User: The target is ferrous iron transport protein A from Campylobacter: MTLDLLENGQMAKILNFNVTERLLERFFSLGLSKFKTIKKIESSLGSSTILIECNRMCLMLRYDEAKSIEVERI

The starting antibody Fv, numbered sequentially along each chain: VH: QVQLVQSGAEVKKPGASVKVSCKAFGYNFRYSLLHWVRQAPGQGLEWVGWIDANDGDTNYAQKFQGRVTMTRDTSISTAYMELSRLRSDDTAVYYCARLPTKALDGDIWGQGTMVTVSS VL: DIQMTQSPSSVSASVGDRVTIACRASESISKYLNWYQQRPGKAPQLLIYAASKLASGVPSRFSGSGSGTDFTLTINSLQPEDFATYYCQQDYSPPLTFGGGTKLEIK

Modelled complex:
Amino acid sequence: MTLDLLENGQMAKILNFNVTERLLERFFSLGLSKFKTIKKIESSLGSSTILIECNRMCLMLRYDEAKSIEVERI
Amino acid sequence: QVQLVQSGAEVKKPGASVKVSCKAFGYNFRYSLLHWVRQAPGQGLEWVGWIDANDGDTNYAQKFQGRVTMTRDTSISTAYMELSRLRSDDTAVYYCARLPTKALDGDIWGQGTMVTVSS
Amino acid sequence: DIQMTQSPSSVSASVGDRVTIACRASESISKYLNWYQQRPGKAPQLLIYAASKLASGVPSRFSGSGSGTDFTLTINSLQPEDFATYYCQQDYSPPLTFGGGTKLEIK
Repeated sequence: MTLDLLENGQMAKILNFNVTERLLERFFSLGLSKFKTIKKIESSLGSSTILIECNRMCLMLRYDEAKSIEVERI
Repeated sequence: QVQLVQSGAEVKKPGASVKVSCKAFGYNFRYSLLHWVRQAPGQGLEWVGWIDANDGDTNYAQKFQGRVTMTRDTSISTAYMELSRLRSDDTAVYYCARLPTKALDGDIWGQGTMVTVSS
Repeated sequence: DIQMTQSPSSVSASVGDRVTIACRASESISKYLNWYQQRPGKAPQLLIYAASKLASGVPSRFSGSGSGTDFTLTINSLQPEDFATYYCQQDYSPPLTFGGGTKLEIK
């Protein structure tokens, strides 16, 4: 499944990124890498952005970014 | 040119330690997982572990837990694998590698470092 | 740990033959399976990722298929440079594990 499909409060493990190398480097710089655990916190009104927690930090992702991250619910 | 260059061959006695280096060129070292894979003579590939070059987080195969330490120095784009309390069945070629993801257009492997453990 | 079982352990074939190599996971790994080629004295090199996607620069005679637990690598119209050892590897869950290898020898 992709990260955008998580419900609020669900935790998941990152399995892969379906993105360009430039975007992959951005995700790594934010602390997102393969096999990291993330938690979906909430979506914005209209689902334009998704708030997640990773490494005890909150990150705001665009919906298209979240859709590019393959995850498995824990 | 994208490549990983490893330190040279090592000959060790049982009980010693070895530290193999792996220097990255031509890509952003900090934003990758670096894997270590070994291959004993005439045998298959065995995963040792990985290090996240950005934050230093590691994951080791259970077989090596307590004997392996992976580190990196981002200022020189170099990863290290140290294996302690060596025994003869640790004799192998040790590779560092950036393994594929959907986002990356291929793998990068170091040339391998032969570690020979003999009494 | 997820065990990867490759078969056969070796195969003897002629140039022009079609060869199929099997890989089985001890539990479902979805499509998170890679295939590598290793020539003697060289590091492994990626052929297939995500079970079926060709790595850049890999000839189209190589193909991969499967999902879940059962995977295959197929080489159509075998060429002299294809005589090597082939490994499957799962990247679904640490520890990342390799199959035992399949040595492809010229007949």

Expert: All structures and binding outcomes here are model predictions, not measurements.

User: How does heavy-chain T101→H / light-chain P95→N compare with the start?

Expert: The calculation favors this variant, making it the incumbent, the design that further substitutions build on. Where threonine only grazes target N16 and L24, histidine packs against target L24 and K34 and forms a backbone hydrogen bond with F17. Light-chain position 95 has no lasting target contact either way, but neither substitution can be credited alone.

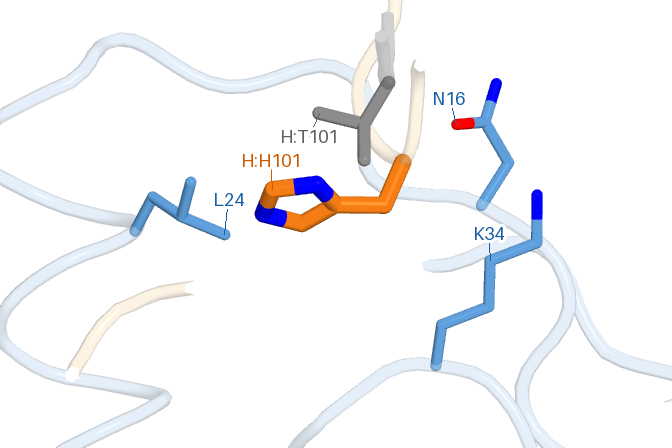
Heavy-chain T101→H near target N16, L24 and K34, with the old side chain gray, the new orange and target residues blue. Here and below, any dashes link polar atoms that lie close in one sampled model; the text follows the consensus of the predictions, so the two can differ.

User: What about heavy-chain A103→G / light-chain P94→K?

Expert: It is disfavored. Glycine loses alanine's backbone hydrogen bond to target F17, perhaps because it loosens the loop. Lysine keeps proline's contact with target F35 but loses target K13, whose positive charge may repel it.

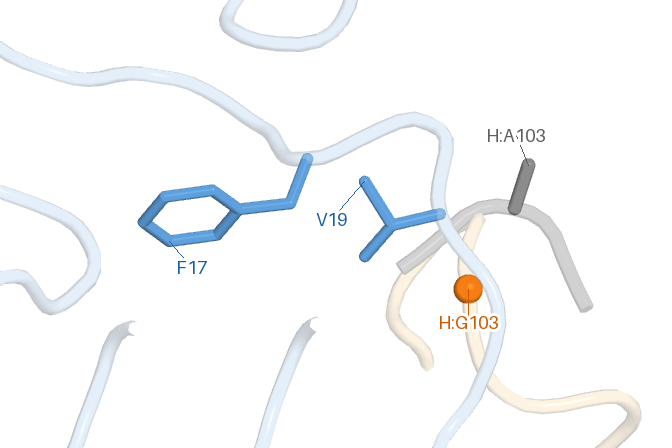
Heavy-chain A103→G near target F17 and V19, with the old binder overlaid on the new pose.

User: And heavy-chain Y31→F / A103→N?

Expert: The calculation is essentially indifferent, so the incumbent stays. Phenylalanine lies against target E25 and F28 as tyrosine does. Asparagine preserves the backbone bond to target F17 and also reaches N18, with no evident benefit to the pair.

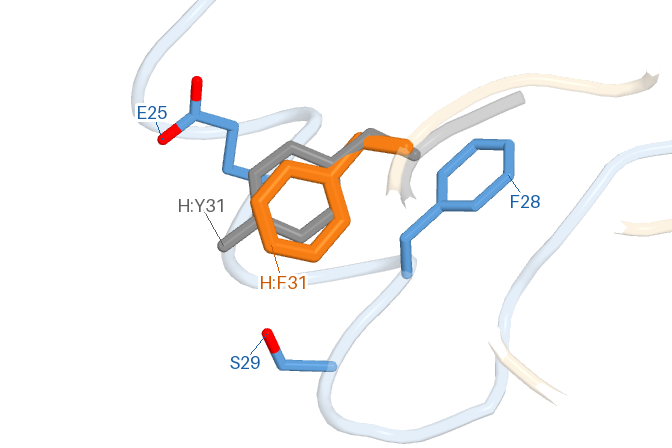
Heavy-chain Y31→F beside target E25, F28 and S29.

User: What does light-chain S93→P do?

Expert: It is strongly disfavored. Serine hardly meets target F35, whereas proline packs against target K13, L15 and F35. Its light-chain neighbors lose packing, however: D91 with target K34, Y92 with L15, and P94 with K13. Proline's constrained backbone probably distorts CDR-L3, costing more than the new contacts return.

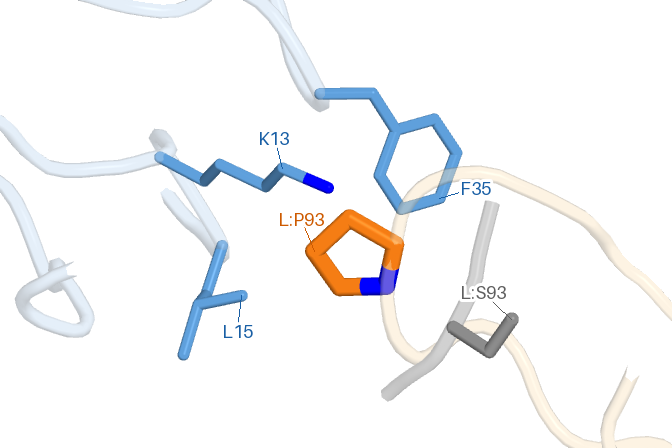
Light-chain S93→P with target K13, L15 and F35.

User: How does heavy-chain L104→P fare?

Expert: Favored by the calculation, it becomes the incumbent. Neither leucine nor proline holds a consistent target contact in this comparison, so contacts do not explain the gain. Proline might steady CDR-H3 in a useful shape.

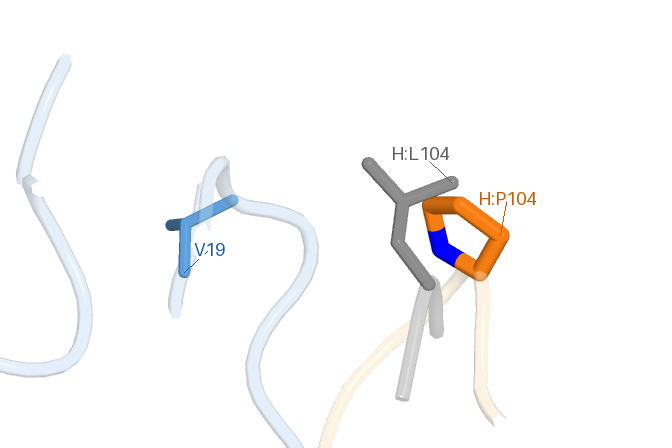
Heavy-chain L104→P shown with target V19.

User: What happens with heavy-chain H101→W?

Expert: The calculation disfavors it. Histidine in the incumbent rests on target L24 and F28, while tryptophan meets L24 and K34. Elsewhere, heavy-chain Y31 loses target S29, heavy-chain P100 its backbone hydrogen bond to target K34, and heavy-chain K102 its salt bridge to target E21. The larger ring seems to displace its neighbors.

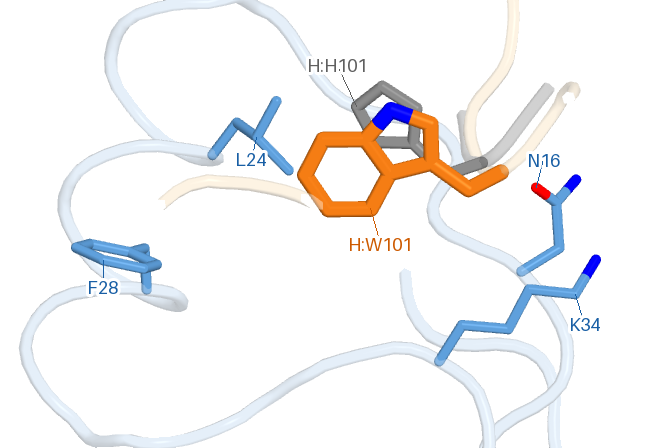
Heavy-chain H101→W among target N16, L24, F28 and K34.

User: How about heavy-chain L33→W / light-chain P94→V?

Expert: This pair is disfavored too. Tryptophan extends leucine's contact with target F35 to S33 and K34, while valine keeps target F35 but drops K13. Heavy-chain W50 comes off target F35, and heavy-chain D52 and P100 lose their hydrogen bonds to target S33 and K34. Crowding is plausible, though either substitution could contribute.

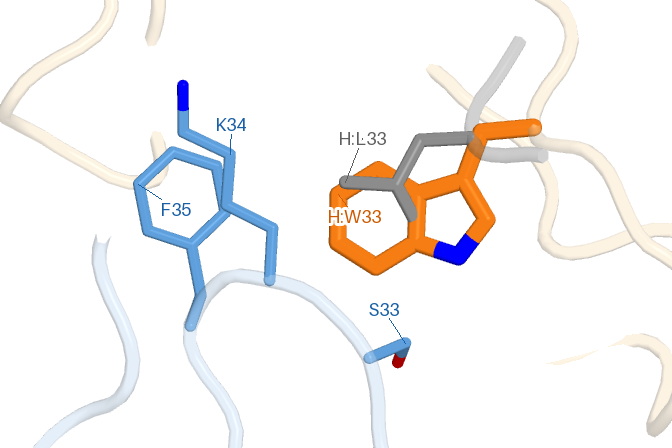
Heavy-chain L33→W beside target S33, K34 and F35.

User: And heavy-chain P100→Q?

Expert: The incumbent is favored over it. Proline's backbone hydrogen bond to target K34 disappears, and glutamine merely brushes target L24. Heavy-chain K102 gains a hydrogen bond to target N18 but loses its F17 packing and E21 salt bridge, and heavy-chain H101 leaves target L24. Proline likely positions this whole stretch.

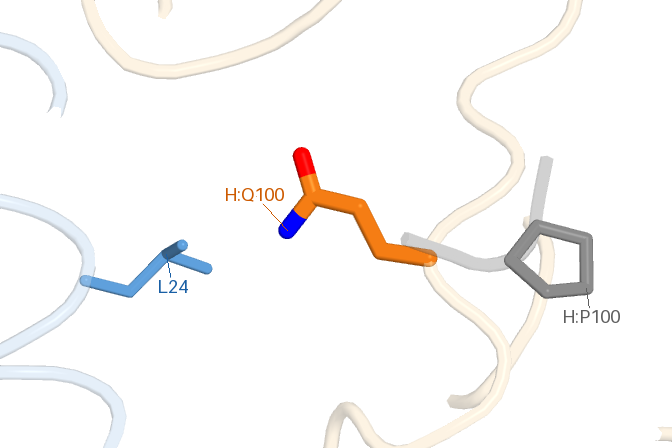
Heavy-chain P100→Q near target L24.

User: What comes of heavy-chain K102→Y / light-chain S93→Y?

Expert: The variant is disfavored. Heavy-chain Y102 retains the backbone bond to target N16 and packing on F17 and L24, but a neutral ring cannot replace lysine's salt bridge to target E21, a possible cause. Light-chain position 93 still only skims the target. Heavy-chain H101 gains contacts with target F17 and K34, while heavy-chain P100 loses its bond to K34 and light-chain P94 loses target K13.

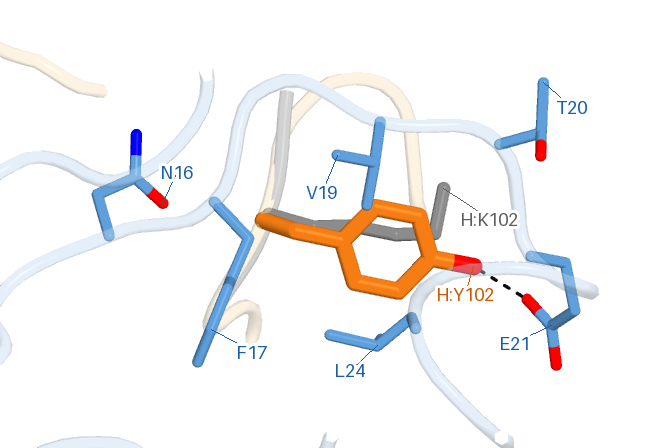
Heavy-chain K102→Y with target N16, F17, V19, T20, E21 and L24.

User: Where does light-chain Y92→D / S93→P land?

Expert: The calculation heavily disfavors it. Tyrosine packs against target L15 and E72 and hydrogen-bonds to E72. Aspartate trades this for a salt bridge to target K13 and puts a negative charge beside E72. Proline again gains contacts as its neighbors lose them. Since it is strongly disfavored alone, aspartate's share is uncertain.

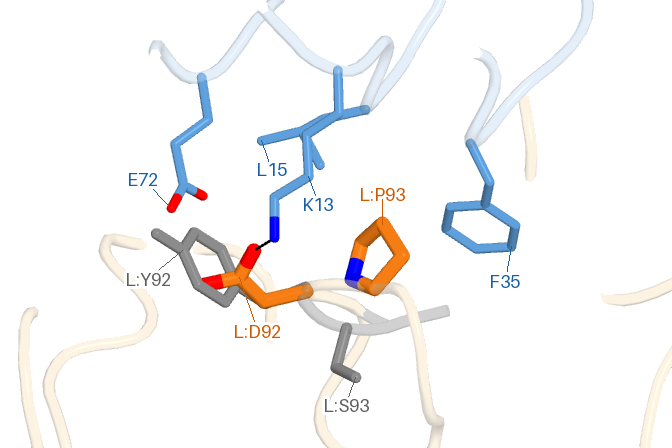
Light-chain Y92→D / S93→P with target K13, L15, F35 and E72.

User: What about heavy-chain Y31→D / N54→R?

Expert: It is disfavored by a wide margin. Tyrosine covers target E25, F28 and S29 on a helix; aspartate loses S29 and brings like charge close to E25. Arginine keeps asparagine's hydrogen bond to the target F28 backbone and adds packing on F28 and S29. Repulsion and the missing ring are plausible causes, but arginine may contribute.

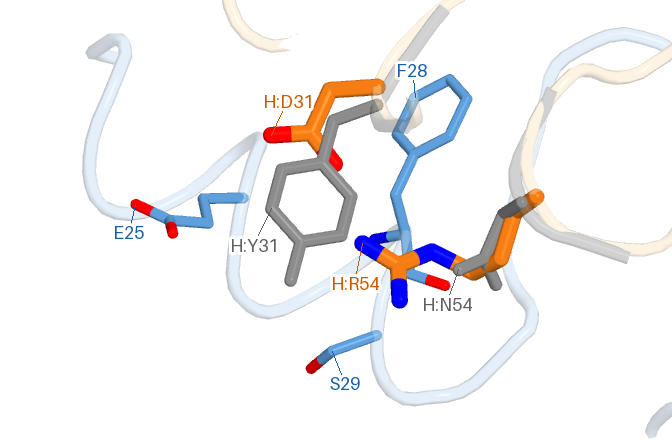
Heavy-chain Y31→D / N54→R beside target E25, F28 and S29.

User: And heavy-chain Y31→F alone?

Expert: It is neither favored nor disfavored, and the incumbent keeps tyrosine. Both rings cover target E25, F28 and S29, suggesting that the hydroxyl adds little.

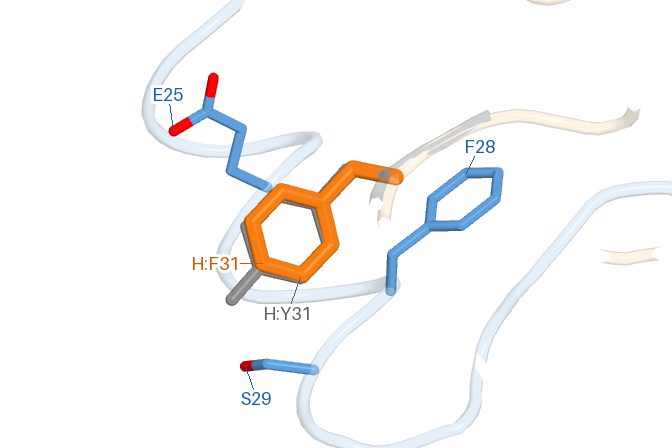
Heavy-chain Y31→F with target E25, F28 and S29.

User: How does light-chain S93→Y / P94→I do?

Expert: The calculation disfavors this pair. Tyrosine, like serine, scarcely reaches target K13 and F35. Isoleucine retains proline's packing on F35 but not on K13, and heavy-chain P100 loses its backbone bond to target K34. Hydrophobicity alone may not replace proline's shape.

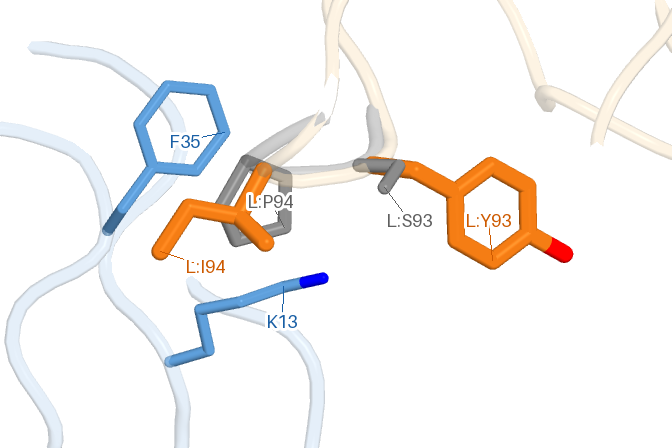
Light-chain S93→Y / P94→I near target K13 and F35.

User: What is the effect of light-chain S30→K?

Expert: It comes out about level and is not carried forward. Serine makes no persistent target contact, while lysine forms a salt bridge with target E72. The cost of removing water and restraining a flexible side chain may offset that attraction.

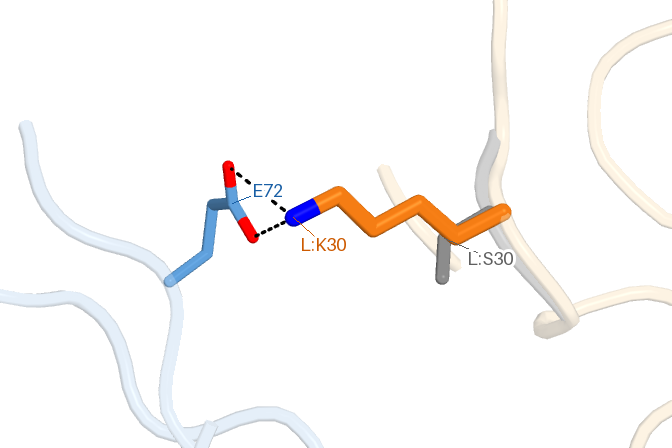
Light-chain S30→K beside target E72.

User: How about heavy-chain H101→T / A103→S?

Expert: The calculation favors it, and it replaces the incumbent. Threonine, the starting residue, keeps histidine's packing on target L24 and F28, adds F17 and K34, and forms a backbone hydrogen bond with F17. Serine preserves alanine's backbone bond to target F17 and adds a hydrogen bond to N16. Heavy-chain L33 also gains target F28, and heavy-chain R98 forms a salt bridge with target E21. Small polar side chains may let the loop settle along the target strand, though their separate effects are unresolved.

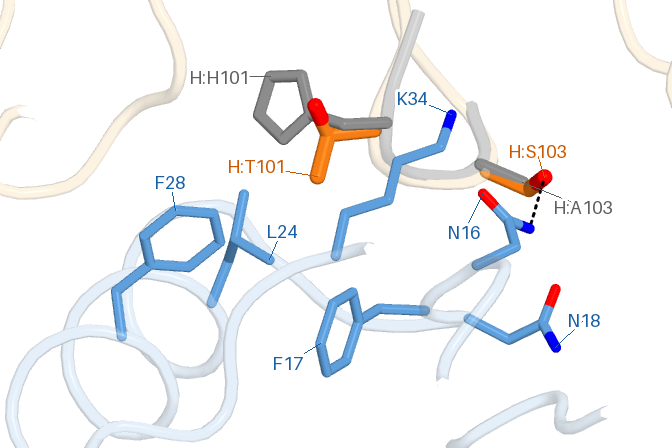
Heavy-chain H101→T / A103→S with target N16, F17, N18, L24, F28 and K34.

User: Which design ranks highest overall?

Expert: This incumbent, which the calculation strongly favors over the start and models with a confident interface. It carries heavy-chain A103→S / L104→P and light-chain P95→N: VH: QVQLVQSGAEVKKPGASVKVSCKAFGYNFRYSLLHWVRQAPGQGLEWVGWIDANDGDTNYAQKFQGRVTMTRDTSISTAYMELSRLRSDDTAVYYCARLPTKSPDGDIWGQGTMVTVSS VL: DIQMTQSPSSVSASVGDRVTIACRASESISKYLNWYQQRPGKAPQLLIYAASKLASGVPSRFSGSGSGTDFTLTINSLQPEDFATYYCQQDYSPNLTFGGGTKLEIK

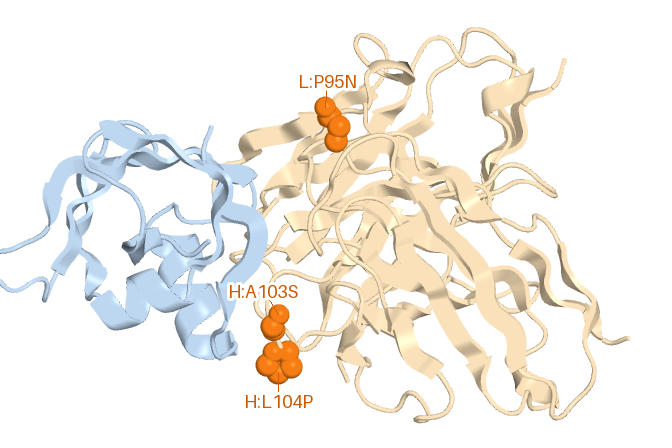
The final complex, with the target pale blue, the binder pale orange and side chains differing from the start as orange spheres.

User: What does this target want from a binder?

Expert: The predictions favor a CDR-H3 that hydrogen-bonds along target N16 and F17 while packing against L24. That means compact, polar heavy-chain T101 and S103 together, prolines at heavy-chain 100 and 104, and positive heavy-chain R98 and K102 facing target E21. Against the helix bearing target E25, F28 and S29, either tyrosine or phenylalanine serves at heavy-chain 31.

The favored design also sets aromatic light-chain Y92 against target L15 and E72, and surrounds target F35 with hydrophobic heavy-chain L33 and W50 and light-chain P94 and L96. Acidic light-chain D91 pairs with target K34, and heavy-chain D55 and D57 with target K36, although no variant substitutes these acids.

The predictions argue against proline at light-chain 93, tryptophan at heavy-chain 101 and glutamine at heavy-chain 100. Paired substitutions suggest, less firmly, keeping light-chain P94 and avoiding acids beside target E25 or E72, extra bulk at heavy-chain 33 and glycine at heavy-chain 103. Added contacts alone do not ensure stronger predicted binding, especially when neighboring residues lose theirs.